The target was a DUF6378 domain-containing protein from Campylobacter, and the sequence used may represent a single domain of it.

Target sequence: MRIEQTLDERRETHGDFGRVAKLHVELIECFRTHSTNTWEVDYIETQMVALDMILHKIARIGSGKVDEIDHWRDIAGYATLVVKELEKQRGLEGIQNVE

The starting design was a 94-residue minibinder: MSEYEKLRARLAKNFREDQGKKELAAMLAGLSADDQGILIRHYIKDFAKDNGRTLTDEEAQEVADQLSDGELYYLALYGLFYMLFEHEFERQAQ

Predicted structure:
């Protein structure tokens, strides 16, 4: 019985991981396919890493516990990093009024 | 300190917030197999918690032994991303 529990636990953990990875990759592909902006051209590195990780946490939520606060907190953290980086860039550009 | 925390401290010294996926993939490729194993086992244990499971390091290794090379690469890469951004979040909260 304990051996069977261990084997079942490993199979379930592998299946859980597979579902997260599949959803994450599909979300990334969907986002990039439908974005009017071009990946690696129109996005700064901070945006690309943050988007990738936000989609990862969304995949974790969708494949696990929906009320896991750490996933939601992490999404907010990634978004905050982007905001801070964009504010730095806007500070450097803010007086030019370029169109 | 756990082996994971020691690895995180070592890698965080060279982490920059503007690093992209290519730079982090290169960092991963430069890690020893032992260091990659630390990442993989830690993140498998983290995934298990999403569904109410607590794994020992040995149980996490047994799961890792069953993963494909693609699954291991995914896990190690996003485990590294998570490790370094977890560190950055803690730094910014101070």
């Amino acid at each position: 019985m304990r051996i069977e529990q261990t084997l079942d636990e490993r199979r379930e953990t592998h299946g859980d991981f597979g579902r997260v990875a599949k959803l994450h990759v599909e979300l990334i592909e969907c986002f990039r396919t439908h974005s009017t902006n071009t990946w690696e051209v129109d996005y700064i590195e901070t945006q690309m890493v943050a988007l990738d990780m936000i989609l990862h946490k969304i995949a974790r939520i969708g494949s696990g516990k929906v009320d896991e606060i750490d996933h939601w907190r992490d999404i907010a953290g990634y978004a905050t990093l982007v905001v801070k980086e964009l504010e730095k860039q806007r500070g450097l550009e803010g007086i030019q009024n370029v169109e | 300190m756990s082996e994971y925390e020691k690895l995180r401290a070592r890698l965080a010294k060279n982490f920059r917030e503007d690093q992209g996926k290519k730079e982090l993939a290169a960092m991963l490729a430069g890690l020893s197999a032992d260091d990659q194993g630390i990442l993989i086992r830690h993140y498998i244990k983290d995934f298990a918690k999403d569904n109410g499971r607590t794994l020992t390091d040995e149980e996490a290794q047994e799961v890792a032994d069953q993963l494909s090379d693609g699954e291991l690469y995914y896990l190690a890469l996003y485990g590294l991303f998570y490790m370094l951004f977890e560190h950055e979040f803690e730094r910014q909260a101070q």

The site was mostly helical. It mixed hydrophobic target residues, including F17, V49, M53 and L81, with acidic ones such as E12, D16 and D52 and basic ones such as R10, K57 and R60. Each effect below reflects how a predicted interface was rated, so structures and outcomes alike were computed rather than measured. Every round began from the best design so far, called the parent sequence.

Round 1 combined Y74S and F89M in binder helix 5 and was predicted to leave binding about the same. Serine gave up the tyrosine's packing against target F17, A21 and H24 and its hydrogen bonds to target H24 and H56. Methionine still met target G77 and L81 but no longer reached D74 or Y78. Binder E17 gained a backbone hydrogen bond to target T46 and a salt bridge to target K88, which may have offset these losses, although it also approached the like-charged target E85. Neither mutation was kept.

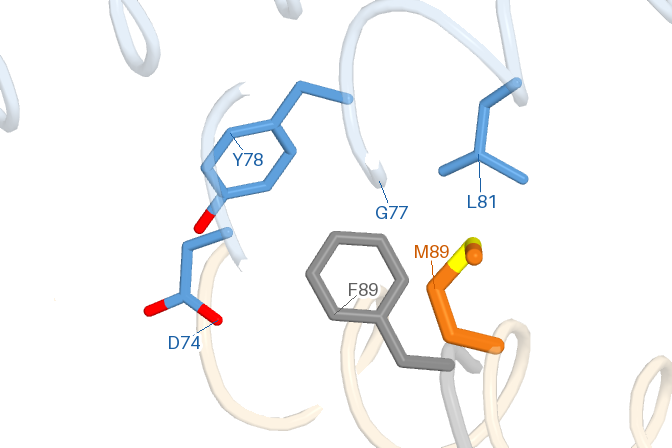
F89M beside target D74, G77, Y78 and L81, with the old side chain gray, the new one orange and target residues blue. Only one of the repeated predictions is pictured each time, with dashes for its possible hydrogen bonds; some don't hold up in repeat predictions, and the text doesn't count them.

Round 2 paired L67M, in the loop before helix 5, with L75A, within that helix, and was predicted to improve binding greatly. Position 67 shifted its packing from target H14 to F17, while alanine at 75 stayed against F17. Binder Y43 also reached that ring, and binder F47 gained contact with target T13 and D16. A smaller residue at 75 may have let its neighbours settle closer, though this round could not divide the credit. Both mutations entered the parent sequence.

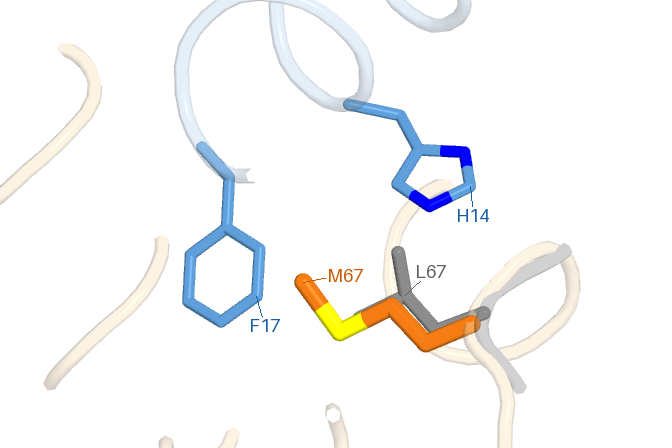
L67M with target H14 and F17.

In round 3, D35E in helix 3 had no appreciable effect on predicted binding. Neither acid made a lasting contact with the target, and D35 was retained.

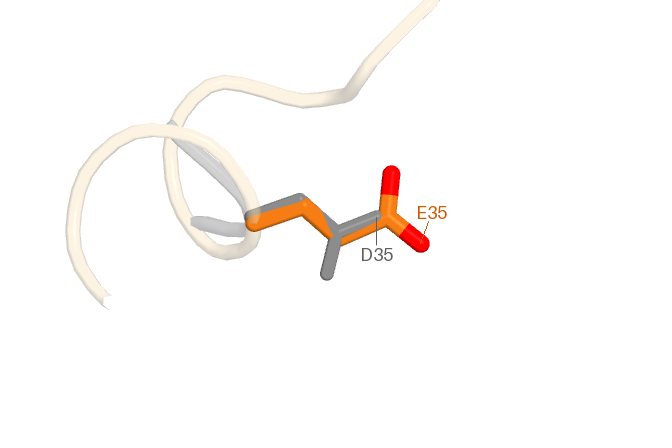
D35E, with no target residue near enough to be drawn.

Round 4 introduced A75W, which was predicted to impair binding severely. Tryptophan extended beyond target F17 to V20 and H56. Binder I44 gained contact with F17, but binder Y43 and E71 lost theirs, and binder F47 left target T13. The bulky ring probably disturbed the surrounding fit despite touching more of the target itself. Alanine stayed.

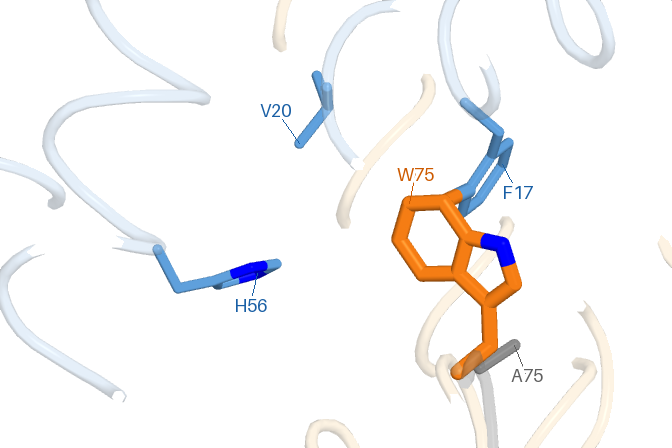
A75W with target F17, V20 and H56.

The helix 3 mutation A48L, in round 5, was predicted to impair binding. Leucine packed against target T13, which alanine had only grazed. Binder F47 lost that same threonine, however, and binder R53 lost its packing and salt bridge with target E12. The added bulk seemed to displace more useful contacts, and the mutation was dropped.

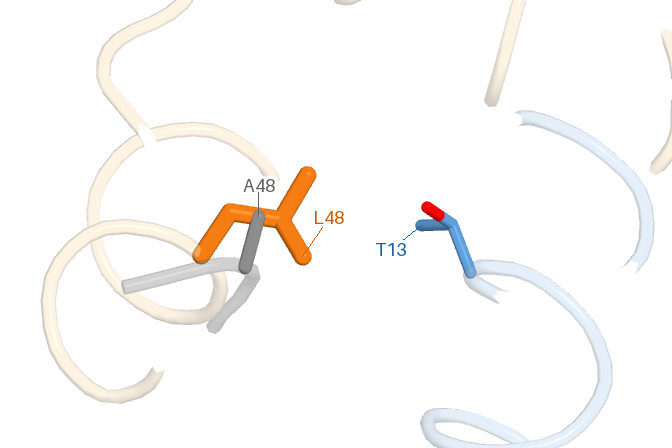
A48L next to target T13.

Round 6 tested E62A in helix 4, and predicted binding hardly moved. Alanine still lay against target R10 without the glutamate's salt bridge, and binder Q66 gained contact with that arginine. The charge pair appeared dispensable, but the parent sequence was left as it was.

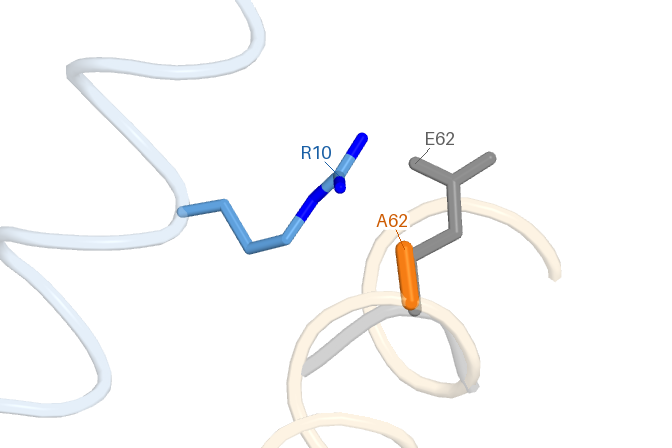
E62A next to target R10.

In round 7, E71I in helix 5 was predicted to impair binding. Glutamate had packed against target H14 and F17 and hydrogen-bonded to the histidine, whereas isoleucine kept only the F17 contact. A new backbone hydrogen bond between binder Q66 and target H14 apparently did not make up for the missing polar side chain. E71 was retained.

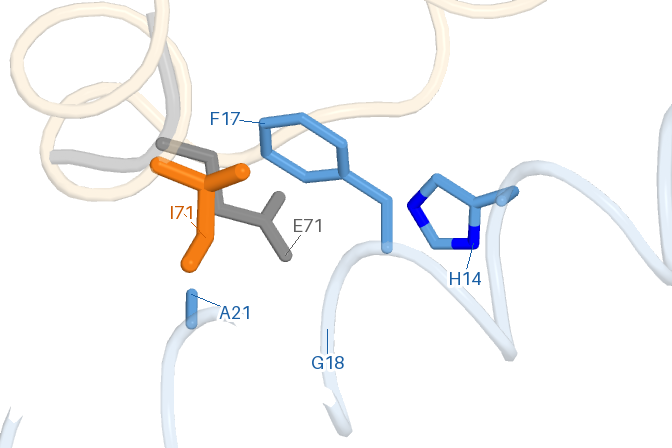
E71I with target H14, F17, G18 and A21.

Round 8 made Y82E in helix 5, a mutation predicted to improve binding by a large margin. Tyrosine had rested against target M53, H56 and K57, with a hydrogen bond to H56. Glutamate instead formed salt bridges with target K57 and R60. Binder E86 also paired with K57, although this brought it against the acidic target D74. A carboxylate seemed to suit this basic patch much better than an aromatic ring, and E82 joined the parent sequence.

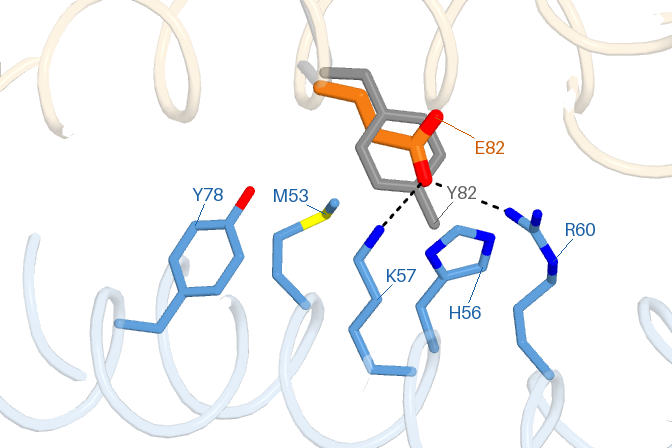
Y82E among target M53, H56, K57, R60 and Y78.

Round 9 combined E62A with the helix 5 mutation F81K, leaving predicted binding essentially unchanged. Position 62 again lost its salt bridge to target R10. Lysine at 81 kept the phenylalanine's contact with target M53, lost V49 and paired with D52. Because binder K21 lost its own bridge to target D52, one lysine may simply have replaced another. Neither mutation was carried forward.

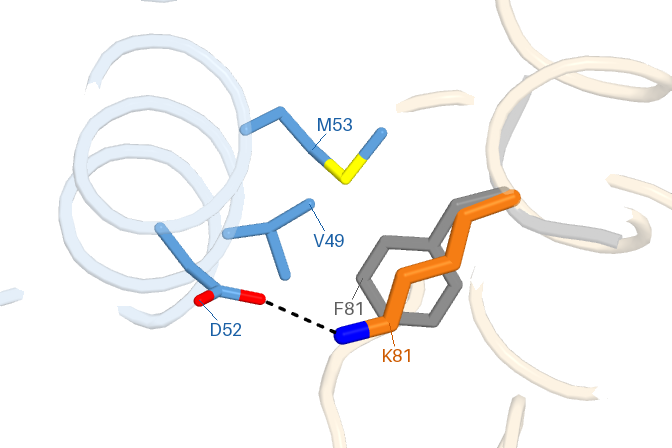
F81K with target V49, D52 and M53.

In round 10, F47V in helix 3 was predicted to improve binding. Phenylalanine had touched target T13, D16, F17, V20 and R60, of which valine kept only D16 and R60. Binder N51 gained packing against target D16, while binder D46 lost its salt bridge to target R60. These contacts did not readily explain the gain, though relief of crowding was one possibility. V47 became part of the parent sequence.

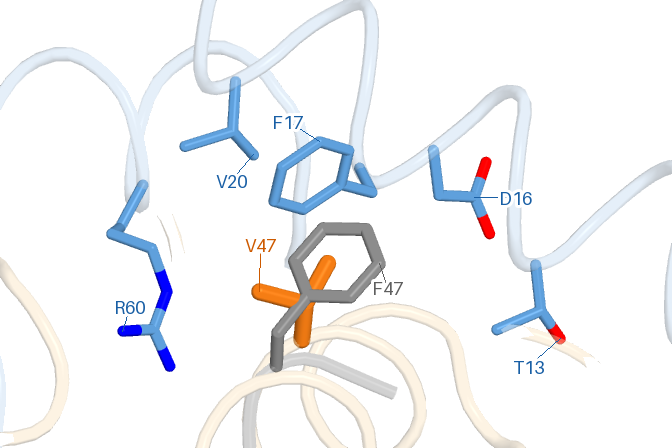
F47V among target T13, D16, F17, V20 and R60.

Round 11 placed R53Y and L55S in the loop between helices 3 and 4, and the pair was predicted to impair binding. Arginine had formed salt bridges with target E12 and D16, while tyrosine merely brushed D16. Serine lost the leucine's marginal contact with target T13, and binder E71 no longer packed against target H14. Loss of the positive charge was a plausible cause, but neither mutation was tested alone. Both were discarded.

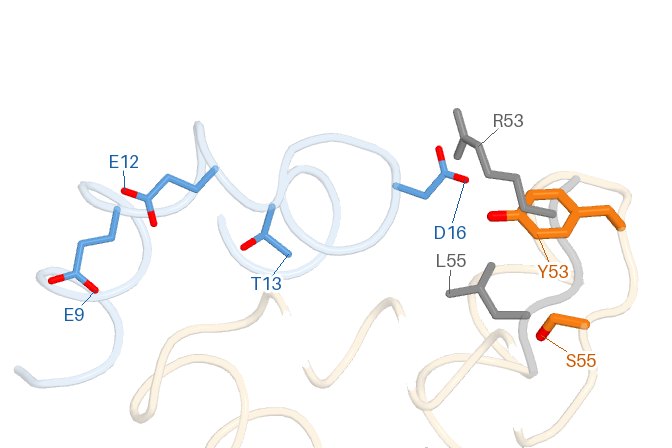
R53Y and L55S with target E9, E12, T13 and D16.

Round 12 reversed a charge in helix 5 with E86R, and binding was predicted to stay about level. Glutamate had paired with target K57 while lying near the acidic target D74. Arginine paired with D74 while lying near K57. Each charge thus met both an attraction and a repulsion, which probably accounted for the tie. E86 remained.

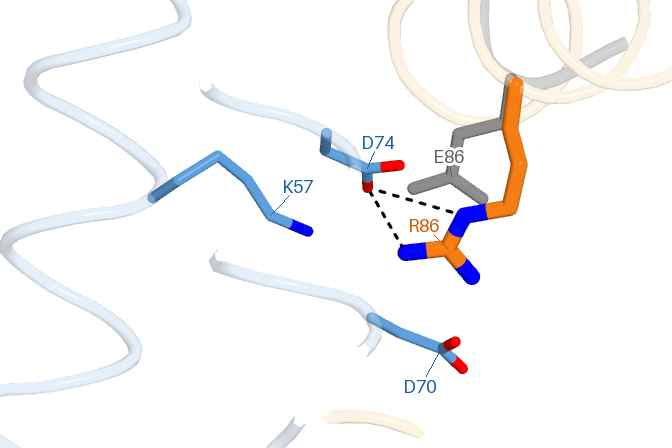
E86R with target K57, D70 and D74.

In round 13, A75L restored the starting residue and was predicted to impair binding. Both side chains packed against target F17, so the contacts alone offered no explanation. The round did isolate position 75, supporting a contribution from alanine in round 2. Together with the tryptophan result, it suggested that there was little room beside target F17. Alanine was kept.

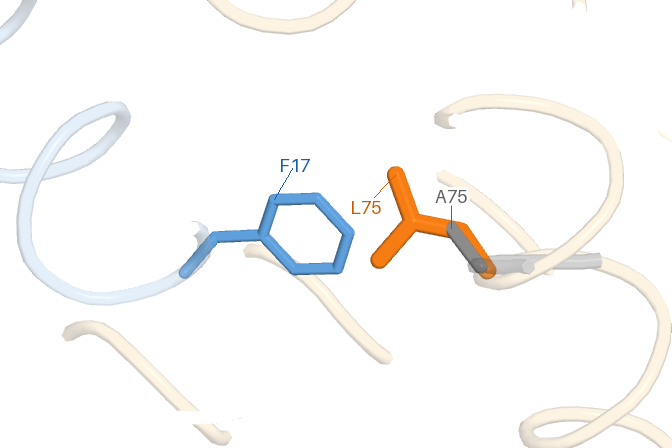
A75L next to target F17.

The loop mutation R53K, in round 14, made little difference to predicted binding. Lysine lacked the arginine's packing against target E12 but preserved the salt bridges to E12 and D16, suggesting that charge mattered more here than exact shape. The parent sequence kept arginine.

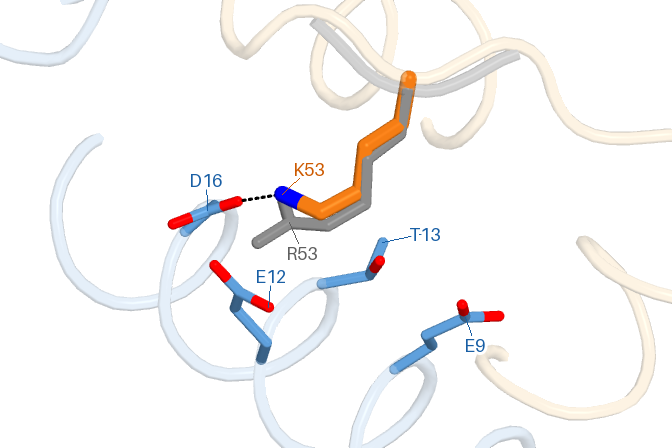
R53K with target E9, E12, T13 and D16.

Round 15 tried G20N in the loop before helix 2, with a neutral predicted effect on binding. Glycine had only skimmed target E45 and V49. Asparagine packed against E45, while elsewhere binder E86 lost its packing with target D74. The new contact brought no evident net benefit, and glycine stayed.

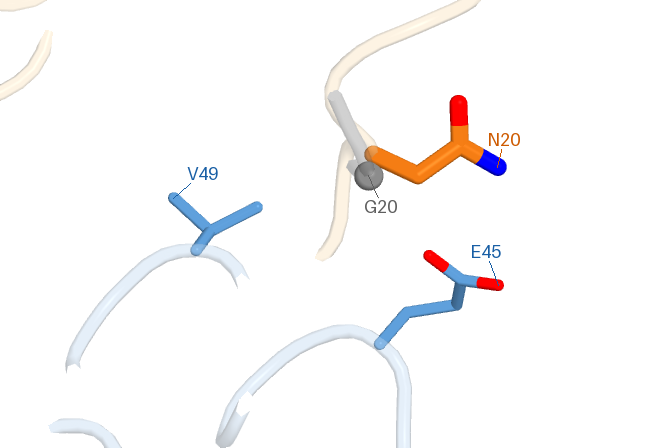
G20N with target E45 and V49.

In round 16, Y74V was predicted to impair binding sharply. Valine still touched target F17 but lost the packing against A21 and H24 and the hydrogen bond to H24. Binder E82 also came away from target H56. The tyrosine's reach may have mattered in this parent sequence, yet the even smaller serine had been tolerated in round 1. That variant had a different background, a second mutation and new contacts from binder E17, so the cost of losing tyrosine probably depended on context. Y74 was retained.

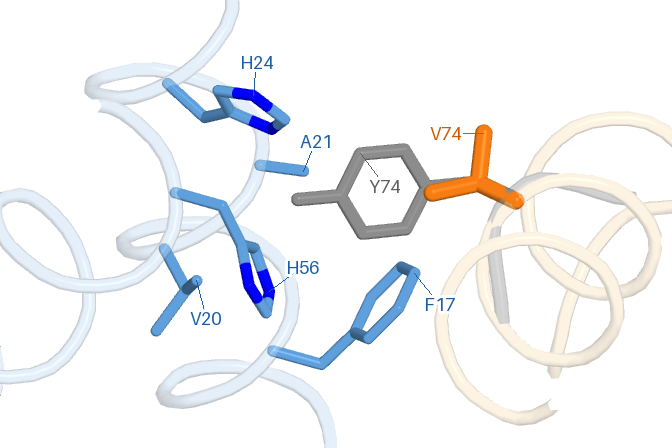
Y74V among target F17, V20, A21, H24 and H56.

Round 17 introduced D50L in helix 3, and predicted binding held roughly steady. Aspartate had made a salt bridge to target R60, a hydrogen bond to target H71 and a backbone hydrogen bond with target K65. Leucine exchanged these for packing against target E68. Binder V47 lost contact with target R60, but binder D46 regained its bridge to that arginine, perhaps standing in for the missing acid. The mutation was not adopted.

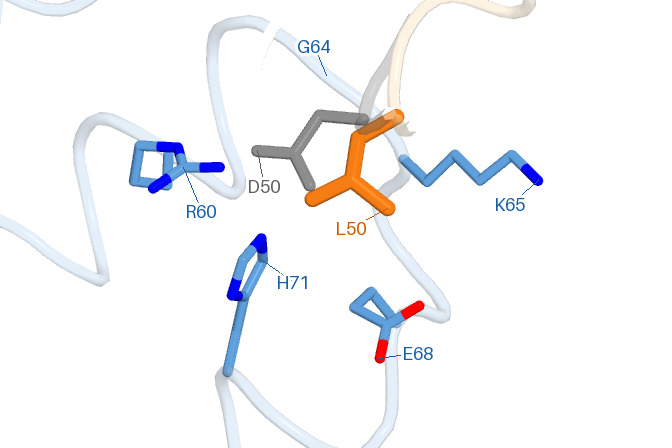
D50L with target R60, G64, K65, E68 and H71.

Round 18 joined R53E to the helix 4 mutation V63I, a combination predicted to impair binding. Glutamate replaced the salt bridges to target E12 and D16 with a hydrogen bond to T13. Isoleucine kept the valine's contacts with target T13 and H14 but lost R10. A need for positive charge at 53 would fit rounds 11 and 14 as well, although a cost from V63I could not be excluded. Neither mutation was kept.

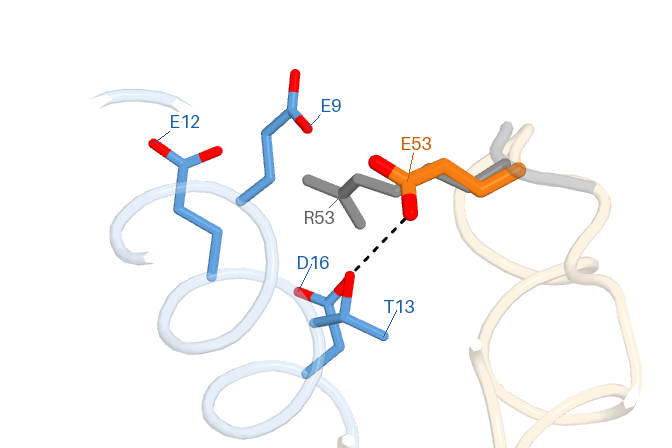
R53E with target E9, E12, T13 and D16.

The best design overall was the parent sequence established in round 10. It carried F47V, L67M, L75A and Y82E, and was predicted to bind far better than the starting design, with a confidently modelled interface.

Final sequence: MSEYEKLRARLAKNFREDQGKKELAAMLAGLSADDQGILIRHYIKDVAKDNGRTLTDEEAQEVADQMSDGELYYAALYGLFEMLFEHEFERQAQ

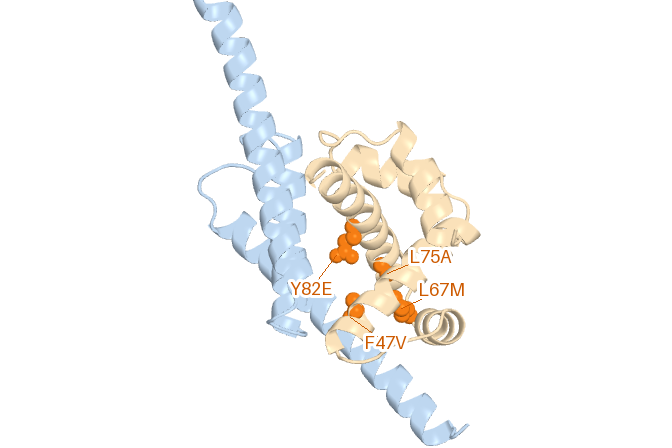
The whole final complex, with the target pale blue, the binder pale orange and the side chains that differ from the start as orange spheres.

Overall, the predictions favored a close but uncrowded fit around target F17 and its neighbours. On the binder, that meant alanine at 75, valine rather than phenylalanine at 47, and alanine rather than leucine at 48. Methionine at 67 also packed there, though its own contribution was never isolated. Side chains able to both pack and hydrogen-bond were preferred at 71 and, in the final background, at 74, with glutamate meeting target H14 and tyrosine meeting target H24.

The predictions also favored matched charges, with an acid at binder position 82 facing target K57 and R60, and probably arginine or lysine at 53 facing target E12 and D16. Binder positions 20, 35, 50, 62, 81 and 86 tolerated the mutations tried. Binder Y78, F85 and F89 laid aromatic rings across the surface around target M53, V49 and L81, but none was varied alone. The changes to avoid, on these predictions, were added bulk near target T13 and F17, branched aliphatic residues in place of binder E71 or Y74, and most likely the loss of positive charge at binder position 53.